Scientist: The surface this antibody Fv covers is a loop, neighbouring strands and a bit of helix on a FAS1 domain-containing protein from Rubrivirga.

The target sequence is: MTQPELSTLVAAVQRADLVSALNGPGPYTVFAPIDPAWTMDLGEIDDDQLADVLTYHVVEGDYRSTELTDGMTLETLNGEELTIQTLQNRDPMMKVDDADIVYADIESSNGRVHLINLVLDPTRGSGAQ

The starting antibody is: VH: EVQLQQSGAELVRAGSSVKMSCKASGYTFTDPYMNWVKQRPGQGLEWIGYIDPEDGETKYNEKFKGKTTLTVDKSSSTAYMQLRSLTSEDSAVYFCARAMIPVNPGTMGYWGQGTTLTVSS VL: DIQMTQTTSSLSASLGDRVTISCRASQDILARLNWYQQKPDGTVKLLIYYAALLHSGVPSRFSGSGSGTDYSLTISNLEQEDIATYFCQQNEDEPFTFGGGTKLEIK

Co-folded model of the target and the binder:
């Protein structure tokens, strides 16, 4: 990932030793937290916990934003499911779990990236929290 | 390159209707929403509403319900705005503005050049 | 409706200056705030979305910040092409309202 607003995500992926896994053939869809989304203290979680969090942001398949529908669930590499919600009367109009999708459809060689405003929490399940 | 080409300036009588156009090119017309914005001289910008070009569904600022109708023609990649029962308060520049991406319909990433409407009494 | 206020309607600055334009919302808009530039010829461009994210092709001398009700656009190292009127817009709740604009002139 080469976006400057994703420097924290890149560092986290490197710390969790996930670079090789995410460079696989794919296709993958990544819900990528922007740097301001990282409000948690990463020093309080170990590398295995970080890997569980990061793999919750990755779904096998190439999902364009126009293919994400209200109530849709997506199984992550973590094994837990994300939930898509559409909102009315506001912008951004789409959430994954509790996070706003603030930008979408960044293409990569092995998939697609959507930018989100919060780090997703796999211990909360499908965003009902 | 995304381009929005709006129809030319209009001079119309009060009480009549006008329909202006916004022809899109350089992208898949049906994916992002099309917004419309009003700008009167010396007054700021007002969001009129948007239309989803895929299915024709609209959302309007309540202030403009009854005044405006937004439509699209998918075959010509053209969005339209009709204003009815014109008064001098409708004299303004009107912009079409395409959403930056589908999930941000009111974030207007690309703007037409504007169409000036003058309503004469 | 959420009201957006830009208390400074007009601003003069010199080439190379750093300029900050303020925008205030009548309620918390949760960073759902855009900045637009309207050139003297009337053309409009998106600069900043989601309070701080640069739209494609926007020079890095533009930056956005703020939270809650208070937001700002900063232009570092002013250039002649930055002569324009700058508008904020909230996207927290329809109708998506704009500030009154801040006209920037270079002396």
């Amino acid at each position: 990932m080469t976006q400057p607003e994703l420097s924290t995500l890149v560092a986290a992926v490197q710390r969790a030793d996930l670079v090789s896994a995410l460079n696989g053939p794919g296709p993958y869809t990544v819900f990528a937290p922007i740097d301001p989304a990282w409000t948690m203290d990463l020093g309080e979680i170990d590398d295995d916990q970080l890997a569980d969090v990061l793999t919750y942001h990755v779904v096998e398949g190439d999902y364009r934003s126009t293919e994400l529908t209200d109530g849709m669930t997506l199984e992550t590499l973590n094994g837990e499911e994300l939930t898509i919600q559409t909102l009315q009367n506001r912008d951004p109009m789409m959430k994954v779990d509790d996070a706003d999708i603030v930008y979408a459809d960044i293409e990569s060689s092995n998939g697609r990236v959507h930018l989100i405003n919060l780090v997703l929490d796999p211990t909360r399940g499908s965003g009902a929290q | 390159e995304v381009q929005l080409q709006q129809s030319g300036a209009e001079l119309v009588r009060a009480g009549s209707s006008v329909k202006m156009s916004c022809k899109a090119s350089g992208y898949t017309f049906t994916d992002p929403y099309m917004n419309w914005v009003k700008q009167r001289p010396g007054q700021g910008l007002e969001w009129i509403g948007y239309i989803d070009p895929e299915d024709g569904e609209t959302k309007y600022n309540e202030k403009f319900k009854g005044k405006t109708t937004l439509t699209v023609d998918k075959s010509s990649s053209t969005a339209y705005m009709q204003l009815r029962s014109l008064t001098s308060e409708d004299s303004a520049v009107y912009f079409c503005a395409r959403a930056m991406i589908p999930v941000n319909p009111g974030t207007m990433g690309y703007w037409g050049q504007g169409t000036t409407l003058t309503v004469s009494s | 409706d959420i009201q957006m206020t830009q208390t400074t309607s007009s601003l003069s600055a010199s080439l190379g200056d750093r300029v900050t334009i303020s925008c205030r919302a009548s309620q918390d808009i949760l960073a759902r705030l855009n900045w637009y530039q309207q050139k003297p010829d009337g053309t409009v461009k998106l600069l900043i979305y989601y309070a701080a994210l640069l739209h494609s092709g926007v020079p890095s001398r533009f930056s956005g910040s703020g939270s809650g009700t208070d937001y700002s656009l900063t232009i570092s190292n002013l250039e002649q092409e930055d002569i324009a009127t700058y508008f904020c817009q909230q996207n927290e709740d329809e109708p998506f309202t704009f500030g009154g604009g801040t006209k920037l002139e270079i002396k």

Numbering runs sequentially along each chain. How should I read the results?

Colleague: Structures and outcomes alike are computed predictions about the interface, not measurements. Each variant carries one swap and is compared with the template, the best design so far.

Scientist: What does light-chain Y49S do? That framework tyrosine rests against target Y103.

Colleague: Predicted binding is greatly reduced. No reliable pose emerges, so new contacts are unknown. Serine is probably too small to replace the ring.

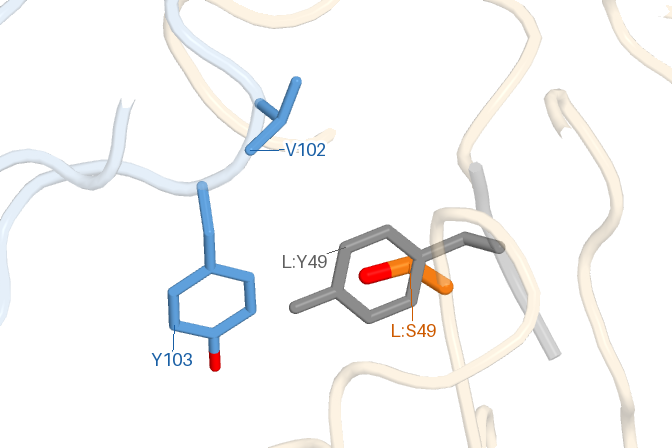
Light-chain Y49S near target V102 and Y103, with the old side chain gray, the new one orange and target residues blue. Only one of the repeated predictions is pictured each time, with dashes for its possible hydrogen bonds; a bond that most other predictions lack is treated as absent in the text.

Scientist: And light-chain Y50W? This CDR-L2 tyrosine lies against target P92, V102 and N117, and hydrogen-bonds to target D100 and N117.

Colleague: That is a large predicted loss, again without a trustworthy pose. Tryptophan is aromatic too, but it is bulkier and lacks the hydroxyl, so it may not fit this partly polar site.

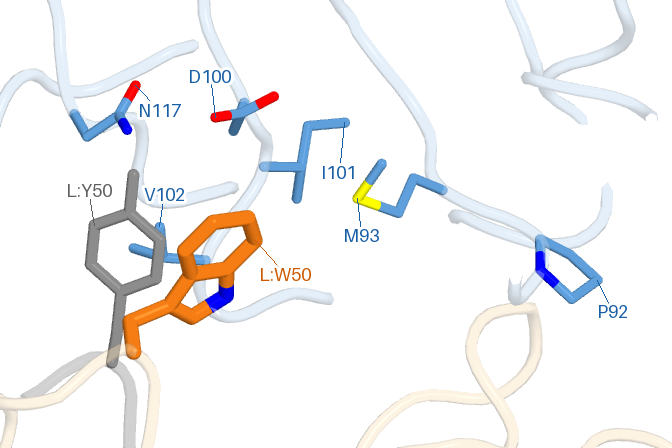
Light-chain Y50W with target P92, D100, V102 and N117.

Scientist: In CDR-L3, light-chain N91 touches target D91 and hydrogen-bonds to it, including backbone to backbone. What about N91T?

Colleague: The modelled interaction gets much stronger, and this becomes the template. Threonine keeps the backbone pairing and packing, while its hydroxyl bonds to the backbone of target D91. Heavy-chain N104 gains a bond to that aspartate but leaves target P92. Light-chain E92 gains a backbone bond to target R90, and light-chain Y50 settles against target D100. The shorter polar side chain seems to let the loop seat better.

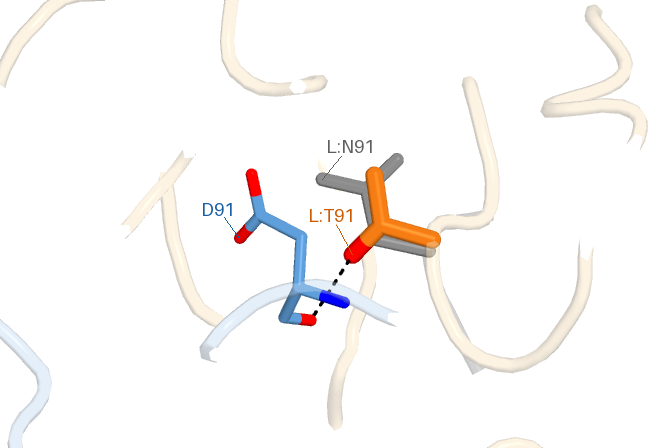
Light-chain N91T beside target D91.

Scientist: Light-chain Y50 now packs against target D100 as well as P92, V102 and N117. How does Y50V fare?

Colleague: It is computed to be unfavorable. Valine still meets target P92 and V102, but both hydrogen bonds, to target D100 and N117, disappear. Hydrophobic contact apparently does only part of tyrosine's job.

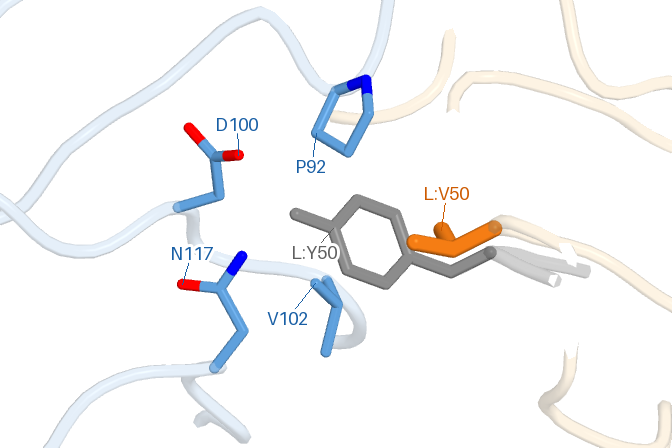
Light-chain Y50V with target P92, D100, V102 and N117.

Scientist: In CDR-H3, heavy-chain P102 only grazes target M93. What happens with P102Y?

Colleague: Predicted binding falls sharply. Tyrosine does lie against target M93, but the antibody adopts a different pose. Proline restricts the backbone, so its value may lie in shaping CDR-H3.

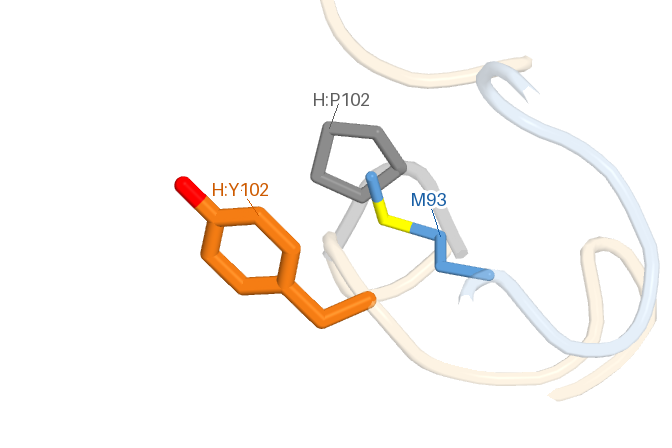
Heavy-chain P102Y near target M93, with the old binder laid onto the new pose.

Scientist: Heavy-chain N104 touches and hydrogen-bonds to target D91. And N104T?

Colleague: Predicted binding is essentially unchanged, so the template keeps asparagine. Threonine gives up the bond but contacts target D91 and P92, while heavy-chain D31 meets target T66. Either that bond matters little or the added packing offsets it.

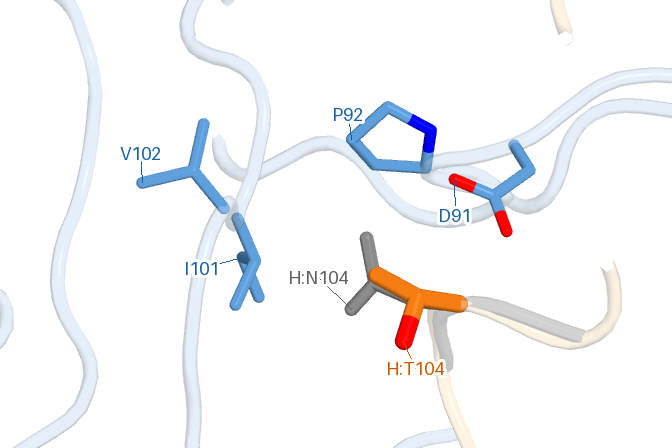
Heavy-chain N104T with target D91, P92 and V102.

Scientist: What of light-chain F96M? The CDR-L3 phenylalanine sits against target N89 and R90.

Colleague: It is expected to hurt. Methionine touches only target R90, and the three neighbouring contacts gained with light-chain N91T vanish. A rigid ring probably supports this loop better than a flexible chain.

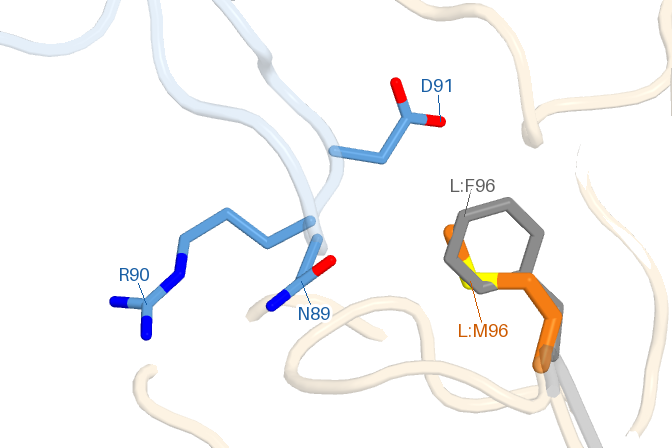
Light-chain F96M with target N89, R90 and D91.

Scientist: How about heavy-chain P102D, replacing the proline that brushes target M93?

Colleague: The modelled interaction gets much weaker. The pose changes, and aspartate scarcely reaches target P92 and M93. Since this small, charged residue fares badly just as tyrosine does, losing proline looks like the shared cause.

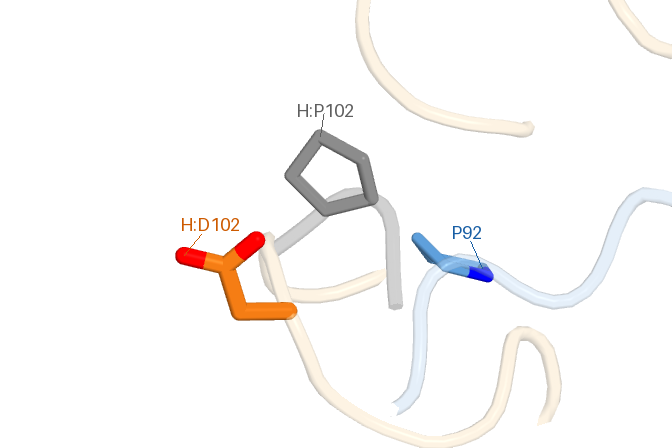
Heavy-chain P102D near target P92, with the old binder laid onto the new pose.

Scientist: And heavy-chain N104W, where asparagine touches and bonds to target D91?

Colleague: It is computed to be strongly unfavorable. Tryptophan contacts target D91, P92 and V102, even bonding to the V102 backbone. But light-chain Y49 loses target Y103, and light-chain L53 loses target I34. The bulky ring may gain its contacts by pushing the light chain away.

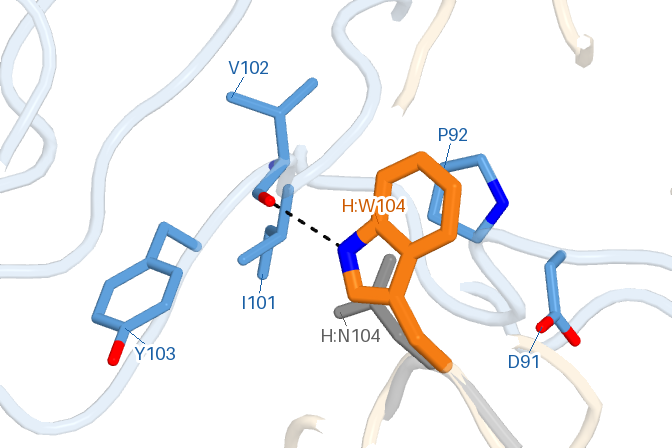
Heavy-chain N104W with target D91, P92, V102 and Y103.

Scientist: What does light-chain Y50L give? The tyrosine covers target P92 and V102 and bonds to target D100 and N117.

Colleague: A large predicted loss. Like valine, leucine keeps only target P92 and V102. Heavy-chain N104 picks up target P92, but heavy-chain P105 loses target D91 and light-chain Y49 loses target Y103. All three replacements suggest this site needs tyrosine's shape and hydroxyl together.

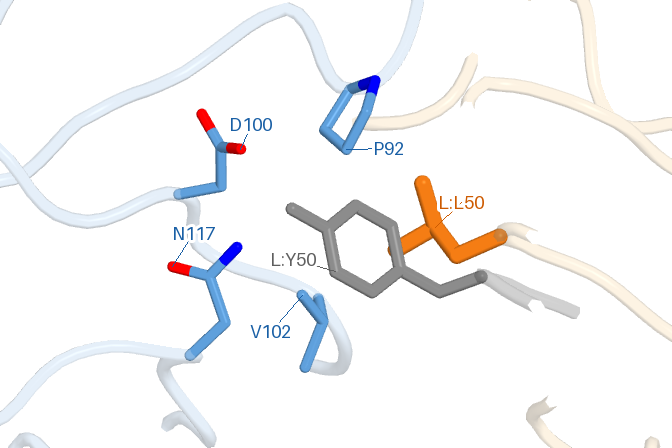
Light-chain Y50L with target P92, D100, V102 and N117.

Scientist: Consider heavy-chain P102L, at the proline in faint contact with target M93.

Colleague: Predicted binding is greatly reduced. Leucine rests on target P92, in another altered pose. Aromatic, acidic and aliphatic replacements all move the antibody, which points to a backbone role for proline.

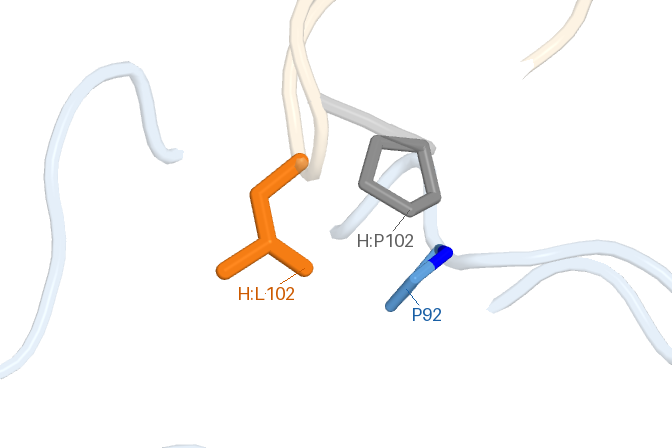
Heavy-chain P102L near target P92, with the old binder laid onto the new pose.

Scientist: Light-chain T91 sits against target D91 and bonds to its backbone. What about T91R?

Colleague: It is expected to hurt badly. The pose shifts, and arginine lands on target M93 without pairing with the aspartate. New contacts include a salt bridge from light-chain D93 to target R90, but heavy-chain K59, V103 and N104 all lose hydrogen bonds. Arginine is probably too long here, despite its complementary charge.

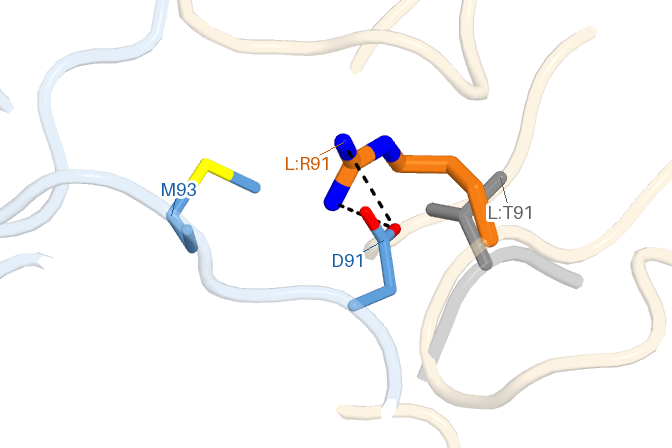
Light-chain T91R with target D91 and M93.

Scientist: Heavy-chain T107 bonds to target D91 through both backbone and side chain. How does T107Y do?

Colleague: The modelled interaction weakens greatly. Tyrosine lies against target D91 and P92 but makes neither bond. Nearby CDR-H3 contacts rearrange, with heavy-chain N104 bonding to the target M93 backbone instead of D91. A hydroxyl likely has to sit close to the main chain to serve here.

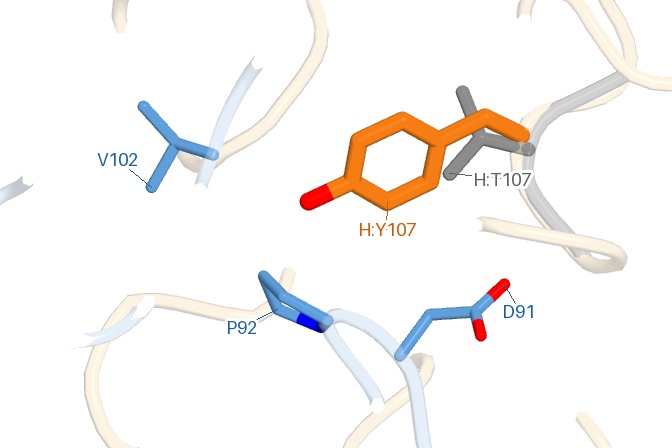
Heavy-chain T107Y with target D91, P92 and V102.

Scientist: In CDR-L1, light-chain R32 touches target R90, D91 and P92, bonds to the D91 backbone and forms a salt bridge with target D100. It is also near the like charges of target R90 and K95. And R32F?

Colleague: That is computed to be very unfavorable. Phenylalanine contacts target R90, P92 and D100, but the salt bridge and hydrogen bond go. Light-chain Y50 also loses target P92 and D100, while gaining target I34. Arginine's polar contacts seem to outweigh any repulsion.

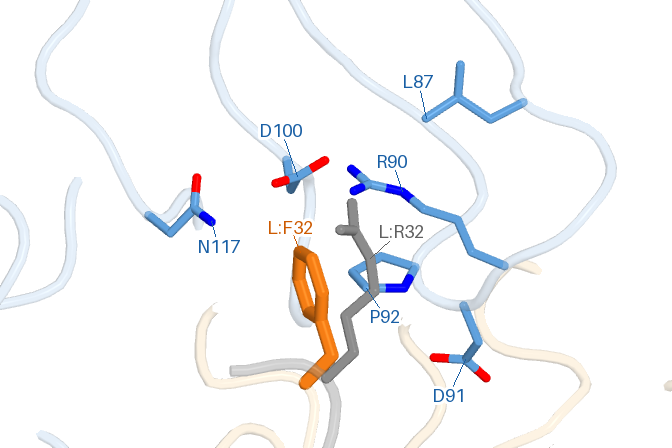
Light-chain R32F with target R90, D91, P92 and D100.

Scientist: What about light-chain T91A, at the threonine bonded to the target D91 backbone?

Colleague: Predicted binding drops steeply. Alanine still touches target D91, but both hydrogen bonds are gone. Heavy-chain N104 loses its bond to that residue too, and light-chain Y50 lets go of target D100. Small size alone seems insufficient, and threonine's hydroxyl and branched shape probably both contribute.

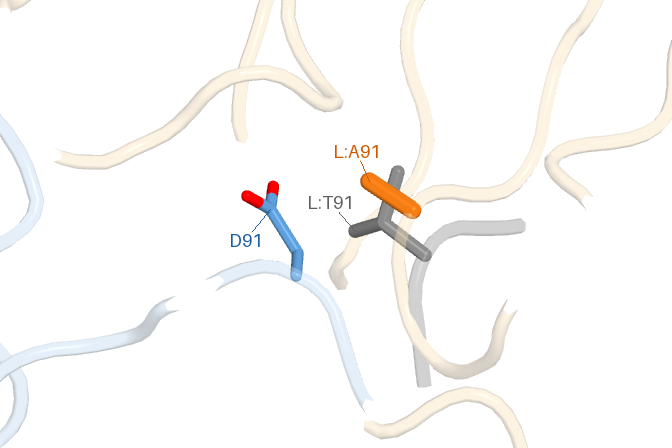
Light-chain T91A beside target D91.

Scientist: Heavy-chain P105 lies against target D91 and M93. What comes of P105R?

Colleague: A predicted gain, and it becomes the template, with light-chain T91 retained. Arginine keeps the target M93 contact and bonds to the backbone of target L87. Its own backbone, which now has the NH that proline lacks, bonds to target D91. Heavy-chain D31 and V103 reach target T66 and S65, respectively. These additions apparently outweigh the loss of heavy-chain I101's contact with target A104 and of the bonds from heavy-chain V103 and N104 to target M93 and D91.

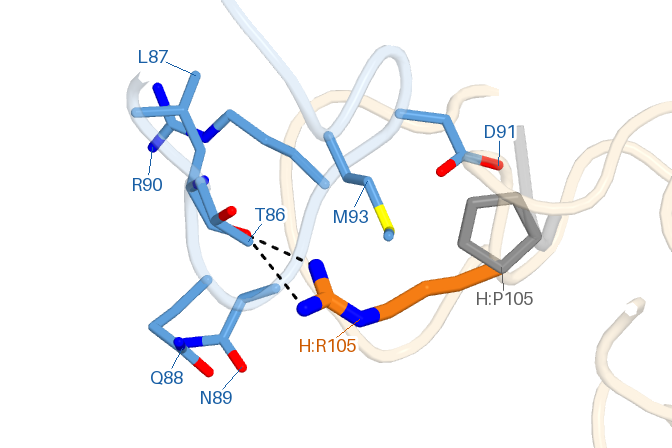
Heavy-chain P105R with target L87, D91 and M93.

Scientist: In this template, heavy-chain N104 simply rests against target D91. What does N104L do?

Colleague: The modelled interaction gets weaker. Leucine touches target D91 and P92, and some bonds form nearby, including heavy-chain V103's backbone pairing with target M93. However, heavy-chain D31, P102 and V103 lose their contacts with the target helix at S65 and T66. That trade doesn't clearly explain the result, though a compact polar residue may suit the neighbouring aspartate better.

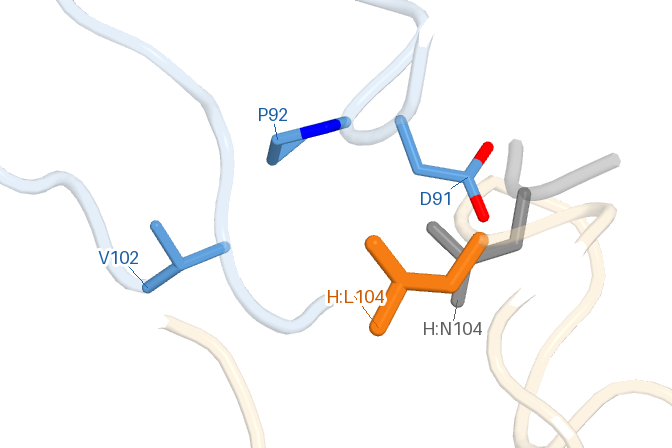
Heavy-chain N104L with target D91, P92 and V102.

Scientist: Which design comes out best overall?

Colleague: The one with light-chain N91T and heavy-chain P105R. Its predicted binding is greatly improved over the start, and its interface is modelled with confidence.

Its sequence is: VH: EVQLQQSGAELVRAGSSVKMSCKASGYTFTDPYMNWVKQRPGQGLEWIGYIDPEDGETKYNEKFKGKTTLTVDKSSSTAYMQLRSLTSEDSAVYFCARAMIPVNRGTMGYWGQGTTLTVSS VL: DIQMTQTTSSLSASLGDRVTISCRASQDILARLNWYQQKPDGTVKLLIYYAALLHSGVPSRFSGSGSGTDYSLTISNLEQEDIATYFCQQTEDEPFTFGGGTKLEIK

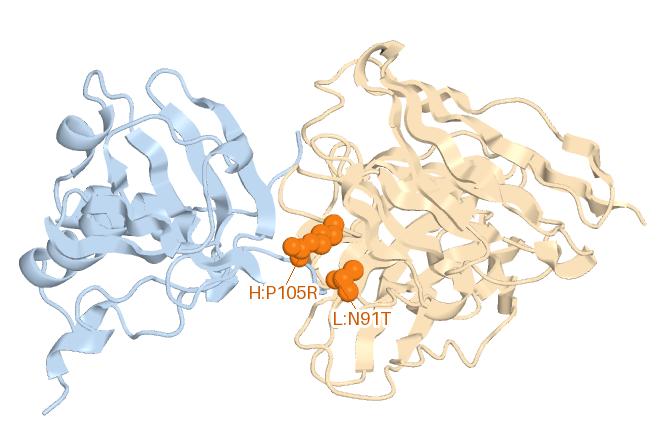
The whole final complex, with the target pale blue, the binder pale orange and side chains that differ from the start as orange spheres.

Scientist: So what does this target want from a binder?

Colleague: The predictions favor a close, polar grip on the target loop from N89 to M93, centred on D91. That means threonine at light-chain 91, threonine's short hydroxyl at heavy-chain 107, and arginine at heavy-chain 105, which also reaches the target L87 backbone. Heavy-chain 104 does best with a compact polar residue, asparagine or threonine.

Around that centre, they favor light-chain R32 and Y50 for polar contacts with target D100, and the rings of light-chain Y49 against target Y103 and light-chain F96 against target N89 and R90. Heavy-chain 102 should stay proline, probably for loop shape. The things to avoid are bulk at light-chain 91 or heavy-chain 104 and 107, shrinking light-chain 49, and trading the polar groups at light-chain 32, 50 and 91 for purely hydrophobic contact.